Binder replacements against a type I restriction modification specificity protein

The target is a type I restriction modification DNA specificity domain-containing protein from Gammaproteobacteria.

Target sequence: MQLKQGCLHRSKKTSGQQNLTIELCKKLPLPLPSIPEQKKIAQILSTWDQAITATERLLENSQQRKKGLMQQLLTGQKRLPGFEGEWEEFLIAELEDKGWLKLGRGKVISKKDIENKPGQYPIYSSSVKNDGLMGAYGEFMFDEELISWSVDGGGNFFYRPKHKFSVTNVSGYMRLDIDRLSYKFLAEQLAYLHERQAFNYQTKAHPSVIRKLYRVKIPSLREQQKIAQVLAVTDAEVAANQVRLECLKEEKKALMHQLLTGKRRVQVETEAA

Starting minibinder sequence: MSEEAKEIVRILLKHYRSAKKAFEELLEFKKPKLPPEQYEALKKRIEKILSEVRKFIKEFIKEN

This is the structural model for those sequences.
Amino acid sequence: MQLKQGCLHRSKKTSGQQNLTIELCKKLPLPLPSIPEQKKIAQILSTWDQAITATERLLENSQQRKKGLMQQLLTGQKRLPGFEGEWEEFLIAELEDKGWLKLGRGKVISKKDIENKPGQYPIYSSSVKNDGLMGAYGEFMFDEELISWSVDGGGNFFYRPKHKFSVTNVSGYMRLDIDRLSYKFLAEQLAYLHERQAFNYQTKAHPSVIRKLYRVKIPSLREQQKIAQVLAVTDAEVAANQVRLECLKEEKKALMHQLLTGKRRVQVETEAA
Amino acid sequence: MSEEAKEIVRILLKHYRSAKKAFEELLEFKKPKLPPEQYEALKKRIEKILSEVRKFIKEFIKEN
């Protein structure tokens, strides 16, 4: 006979057989709380679900606000006060030929390399999830600001603030002449252009492909830096909502485990019964 | 300041206030869950982020 809700509804097993089954099945189902406790637990979890849903809406709203500003500011459609003149267009190849950027590829980093040199320095790869974060280990290729992109993962572009990290051989990277180009501005503009590009996933985004595929529009360095600063304000909002949402989900999971295992008892309101 | 600058300032302040509220709610959730030294480190990092955003907005207003 399978376990039923009958732990609260009077299981039909004999007491001796129930005890033996419990001892032999080390992974028994969690004990069911009383009916009043179940109702209070459901109310608590519902309140947490409402907070999670509200925070998901705030995150979505902040992402939409950022996208709106990106469309206006990264195209030159709307100019910040004090800036005029035409933006100059360049193919990525032209910027590299001028010496304003240099394309490269990451290194092969095997699972054995990671196991042999444990550590906390991030490794980025071609995944679109979690900004490409694949793992960590005890070496780093860079301790600098950078742009990276996915060679195998459809060519997404990422801004990398200064920190110690590596990228794998399925990622490319750009080094910029910071006297000419802003990392944050160009990373955001390339990400914007990529989203609108009908990129062929069967064609890998090798440096030679990137060189010829993307045509960027570049204002003065001062304008690039101001636009990047505006977008960084929107990034702070998006990041705040993302972190809050993750914390709410983790707290709900921990609370649910404690309540359903009996490690934490709910206080049921005083009943006149 | 120009109408364009006023609109940008309004947008930046909206983003700042939204980020500040979300970070304050994060700190409220974390306070009973973290050791005091870890909580204070998190709080200082968040205050630094918010302060840098405020500084940028104030400088933008002065320049325009």

All structures and binding outcomes here are computational predictions, not measurements.

Each candidate is compared with the parent sequence, the best design so far. What does A22L, in the binder's first helix, do to binding?

Prediction: It impairs binding, and the parent stays. Ala22 rests against target Ala240, whereas the leucine version cannot be placed on the target with confidence. Two facing alanines let helices approach closely, so there is probably no room for leucine.

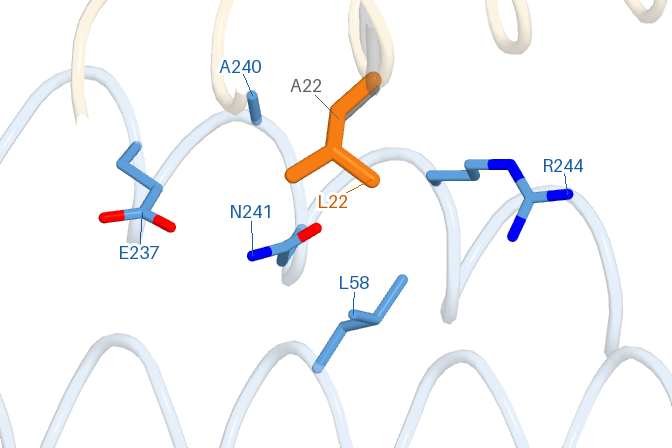
A22L overlaid on the parent pose near target Glu237, Ala240 and Arg244, with the old side chain gray, the new one orange and target residues blue. These views use one predicted model apiece and draw its polar contacts as dashes; the text counts only contacts that most of the models share.

How does the binder fare with I11W, also in the first helix?

Prediction: Binding is impaired, so Ile11 is kept. The isoleucine makes a hydrophobic contact with target Leu69, but with tryptophan no reliable binding arrangement emerges. Both residues are hydrophobic, which suggests that the size or shape of the rigid indole ring is the difficulty.

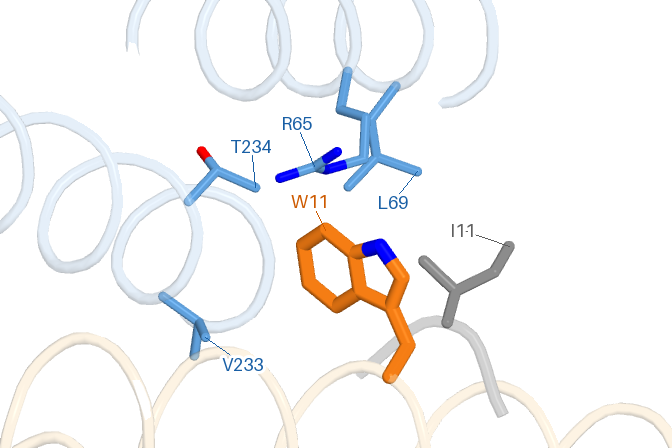
I11W with target Arg65, Leu69, Val233 and Thr234.

What follows from E7V, near the start of that helix?

Prediction: Binding is essentially unchanged, and the replacement is not adopted. Glu7 only grazes target Lys78, and valine has no consistent contact with the target. Although glutamate and lysine carry opposite charges, this peripheral pairing seems to contribute little.

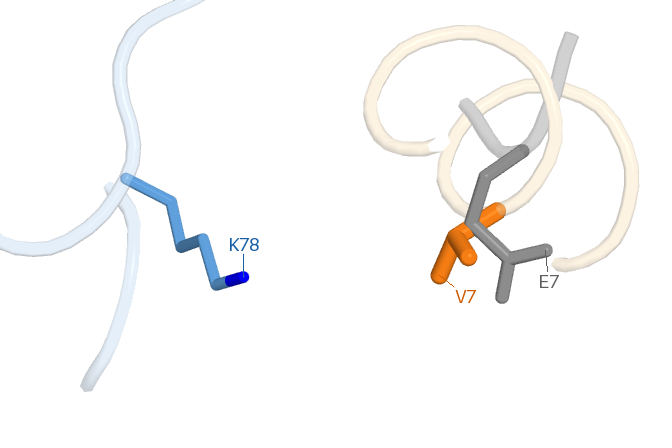
E7V beside target Lys78.

How does A19R, midway along the first helix, compare with the parent sequence?

Prediction: This candidate impairs binding and is set aside. Ala19 nestles against target Ala236 and Glu237, while the arginine version has no dependable pose. Arginine could in principle pair with Glu237, but a nearby opposite charge is unlikely to help if the side chain cannot fit between the helices.

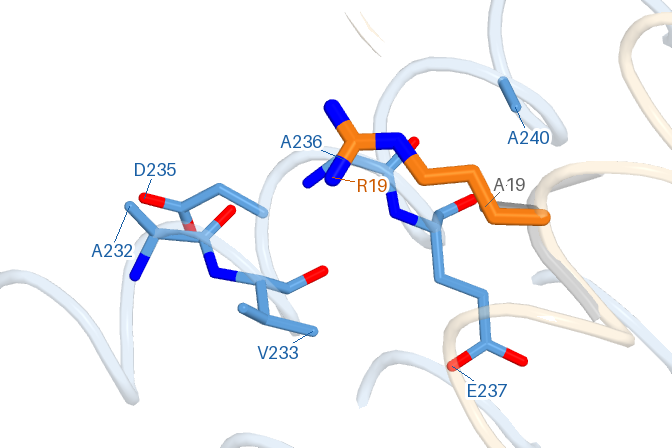
A19R overlaid on the parent pose near target Val233, Ala236, Glu237 and Ala240.

What is the effect of L12K in the same helix?

Prediction: Binding is impaired, and Leu12 remains. The leucine lies against target Val230 and Val233, whereas lysine leaves the complex poorly defined. The valines offer nothing to compensate for burying a charge, so this patch probably needs a nonpolar partner.

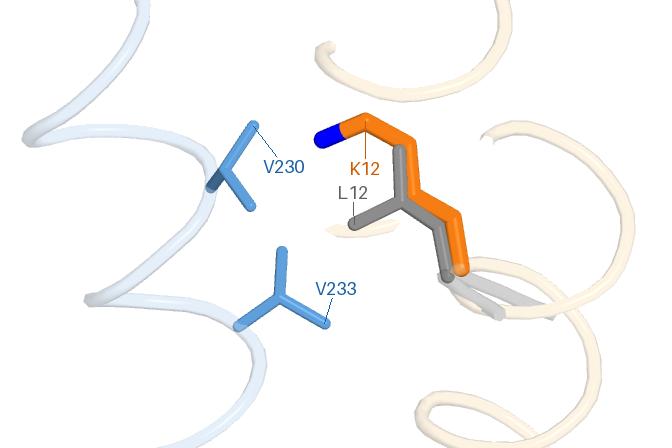
L12K overlaid on the parent pose with target Val230 and Val233.

What happens with F29W, toward the end of the first helix?

Prediction: Binding stays about level, and the parent is retained. Phe29 touches target Trp48, and tryptophan keeps that contact while also reaching Leu248 and Glu251. The site apparently has room for a larger ring, but touching more of the target brings no clear benefit.

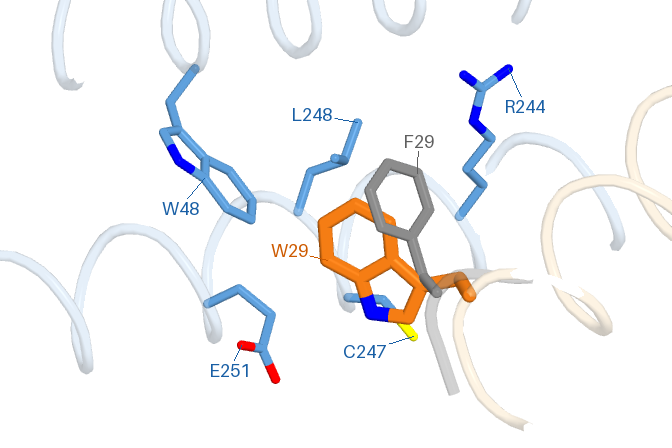
F29W among target Trp48, Cys247, Leu248 and Glu251.

What does V53P do in the binder's second helix?

Prediction: It greatly improves binding, and this candidate becomes the parent sequence. Proline touches target Val233 just as valine did, and binder His15 now meets Val233 too. Proline lacks a backbone amide hydrogen and often bends a helix, so it may let the binder settle differently around this valine. The contacts alone do not explain so large a gain.

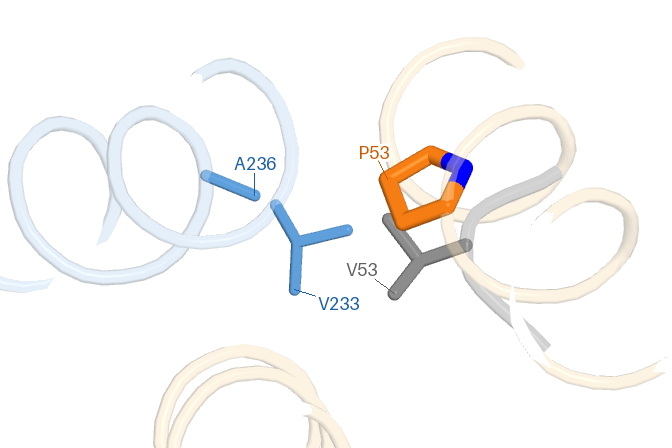
V53P with target Val233 and Ala236.

Starting from this parent, how does H15D+F29M in the first helix fare?

Prediction: The pair severely impairs binding and is discarded. In the parent, His15 touches target Arg65, Val233 and Thr234 and forms a hydrogen bond with Glu237, while Phe29 now lies against Cys247 and Glu251. With both replaced, the binder's position becomes uncertain. Aspartate would put a negative charge near Glu237 in place of a hydrogen-bond donor, a plausible cause, but neither replacement is tested alone.

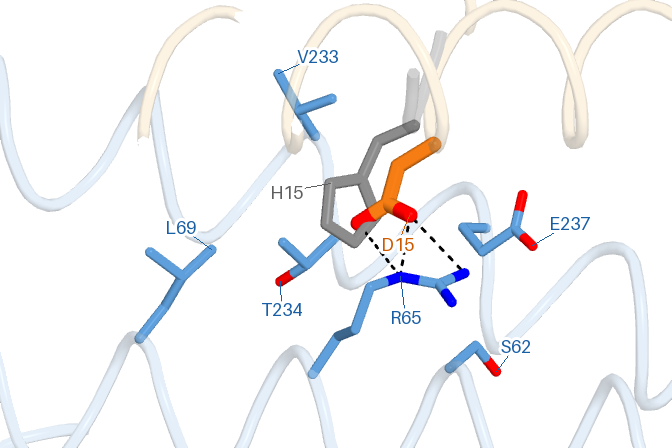
H15D with target Arg65, Val233, Thr234 and Glu237.

What comes of S18N+K30R, both in the first helix?

Prediction: Together they improve binding, and both pass into the parent sequence. Asn18 preserves the contact and hydrogen bond that serine made with target Glu237. Arg30 touches target Cys247, as lysine did, and adds a salt bridge to Glu251. Binder Lys14 also comes to rest against target Arg65. Arginine's longer reach and broad charged tip may suit Glu251, though the gain cannot be assigned to either replacement separately.

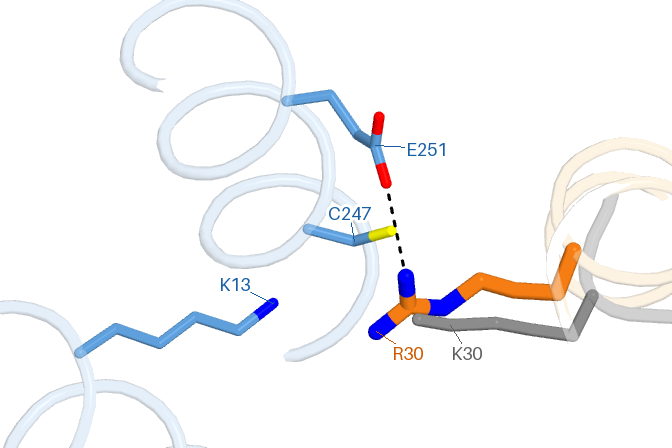
K30R with target Cys247 and Glu251.

How does the first-helix replacement F29I affect binding?

Prediction: It makes little difference, so Phe29 stays. In this parent the phenylalanine touches target Trp48, Cys247 and Glu251. Isoleucine keeps Cys247 and Glu251 but trades Trp48 for Leu248, and binder Ala5 loses touch with target Pro81. Along with F29W, this suggests a position that accepts varied hydrophobic shapes and needs no aromatic ring.

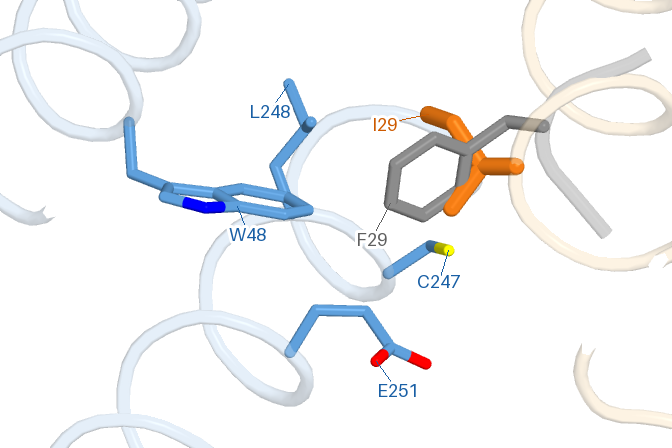
F29I among target Trp48, Cys247, Leu248 and Glu251.

What does I8M, early in the first helix, bring about?

Prediction: Binding improves, and Met8 is carried forward. Isoleucine touches Leu80 in a target loop, and methionine holds that contact while extending to Val230 on a target helix. Its long, flexible, unbranched side chain appears well suited to spanning these hydrophobic surfaces.

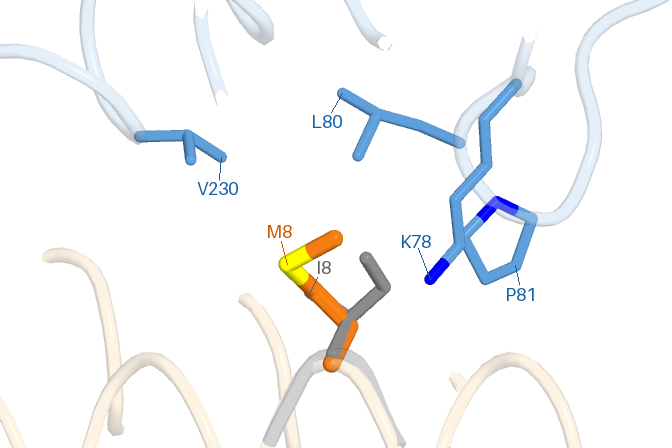
I8M with target Lys78, Leu80, Pro81 and Val230.

How does I57W, in the second helix, compare?

Prediction: It impairs binding sharply, and the parent stands. Ile57 sits against target Val233, but the tryptophan version finds no convincing placement. Binder Leu12, His15 and Pro53 also gather around that valine, so a bulky ring would probably crowd the cluster.

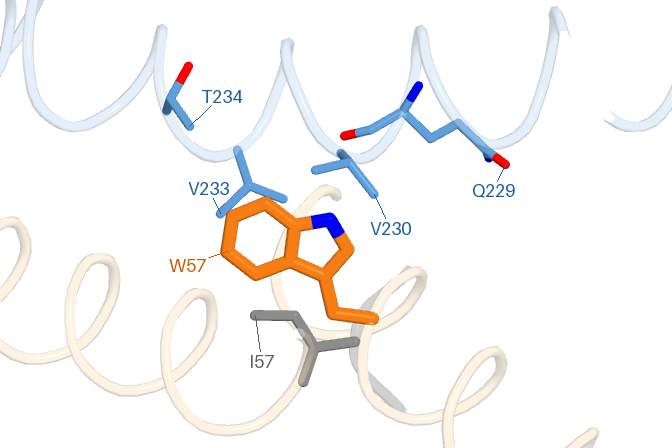
I57W overlaid on the parent pose near target Gln229, Val230, Val233 and Thr234.

What results from L26V+P35S, which alters the first helix and the loop after it?

Prediction: Binding is about the same, and neither replacement is kept. Leu26 touches target Cys247, whereas valine meets Val243 and Arg244. Neither proline nor serine at binder position 35 engages the target steadily. Elsewhere, binder Phe29 exchanges target Trp48 for Leu248, and binder Ile11 loses target Leu69. The interface seems able to absorb this rearrangement, although opposing effects of the two replacements cannot be excluded.

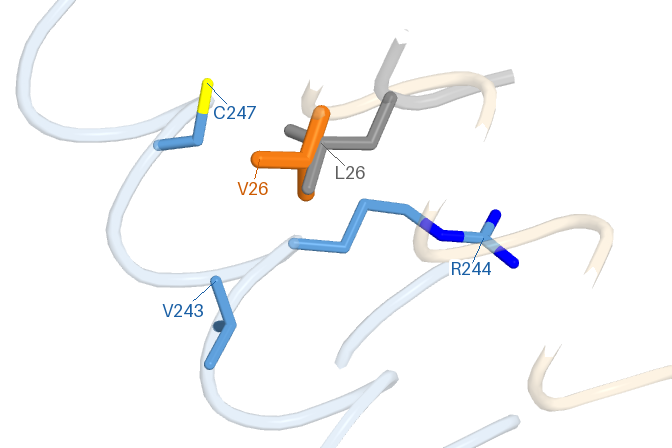
L26V with target Val243, Arg244 and Cys247.

What happens to binding with M8V in the first helix?

Prediction: It is impaired, so methionine stays. Valine keeps target Leu80 and picks up Pro81, but no longer reaches Val230. Farther along, binder Lys14, Ala22 and Phe29 lose their contacts with target Arg65, Ala240 and Cys247, respectively. Methionine is thus favored over both isoleucine and valine, and it alone reaches Val230, which suggests that length matters here.

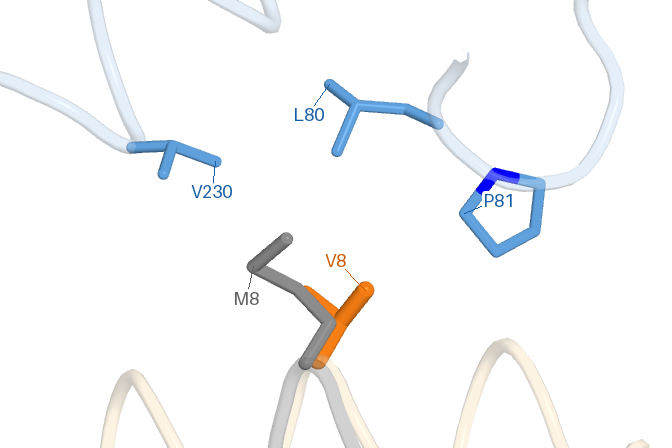
M8V with target Leu80, Pro81 and Val230.

What does K33H do at the far end of the first helix?

Prediction: Binding barely changes, and Lys33 is retained. Both side chains touch target Glu251. Binder Phe23, Leu26 and Phe29 gain contacts with target Val243, Arg244 and Leu248, respectively, while binder Ala22 loses Ala240 and Phe29 loses Cys247. Lys33 has no salt bridge in this parent, where Arg30 pairs with Glu251, which may explain why a mostly neutral histidine serves about as well.

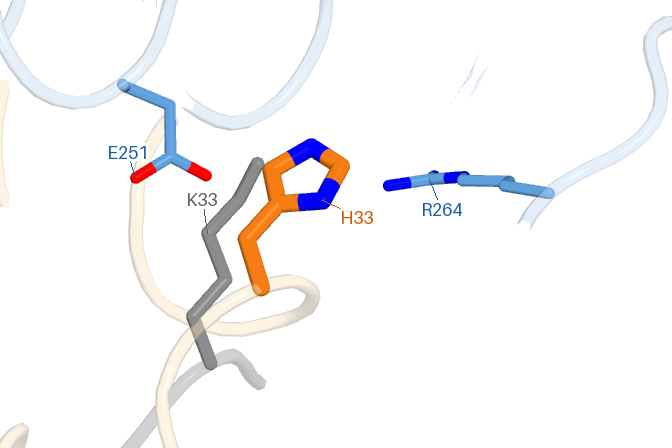
K33H with target Glu251 and Arg264.

How does the binder fare with L12F+E25F, both in the first helix?

Prediction: Binding is heavily impaired, and the candidate is dropped. Leu12 fits against target Val230 and Val233, and Glu25 lies along target Arg244 and forms a salt bridge with it. With both phenylalanines, no well-defined complex emerges. Phe12 may crowd the valines, and Phe25 cannot make the salt bridge, but their separate effects are unknown.

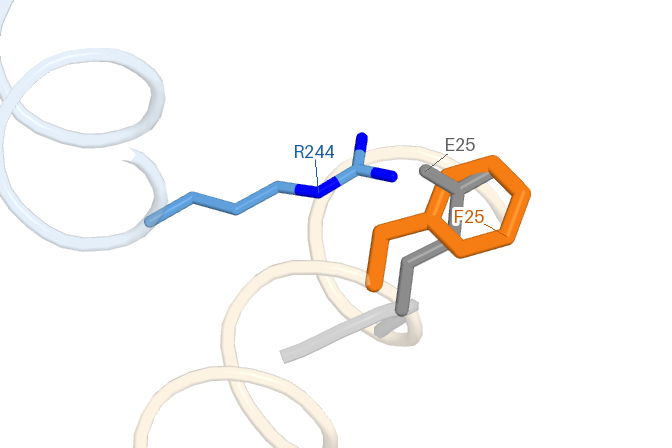
E25F overlaid on the parent pose beside target Arg244.

The best design overall carries I8M+S18N+K30R+V53P. It has a confidently modelled interface and is predicted to bind far better than the starting sequence.

Final sequence: MSEEAKEMVRILLKHYRNAKKAFEELLEFRKPKLPPEQYEALKKRIEKILSEPRKFIKEFIKEN

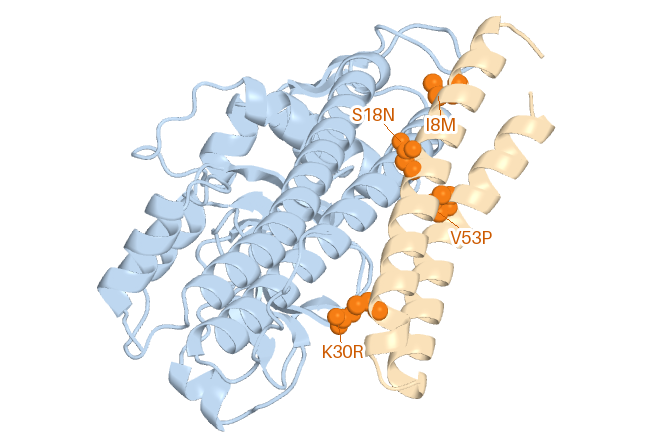
The whole final complex, with the target pale blue, the binder pale orange and the side chains that differ from the start as orange spheres.

The predictions favor a closely fitted, largely hydrophobic cluster around target Val230 and Val233, made of binder Leu12, His15, Pro53, Phe56 and Ile57. Proline at binder position 53 gives the largest predicted gain, though its mechanism is uncertain. Nearby, position 8 does best with a long, flexible hydrophobic side chain spanning target Leu80 and Val230, and position 11 favors isoleucine over tryptophan against target Leu69. Binder positions 19 and 22 appear to need small side chains opposite target Ala236 and Ala240.

The favored design also supplies polar partners: binder His15 and Asn18 form hydrogen bonds with target Glu237, while binder Glu25, Arg30 and Glu63 form salt bridges with target Arg244, Glu251 and Lys226, respectively. None of these pairings is tested in isolation. Binder positions 7, 29 and 33 are more forgiving of the single replacements tried.

The predictions argue against bulky side chains at binder positions 11, 19, 22 and 57, a charge at position 12, and a short side chain at position 8. They also disfavor H15D+F29M and L12F+E25F as combinations.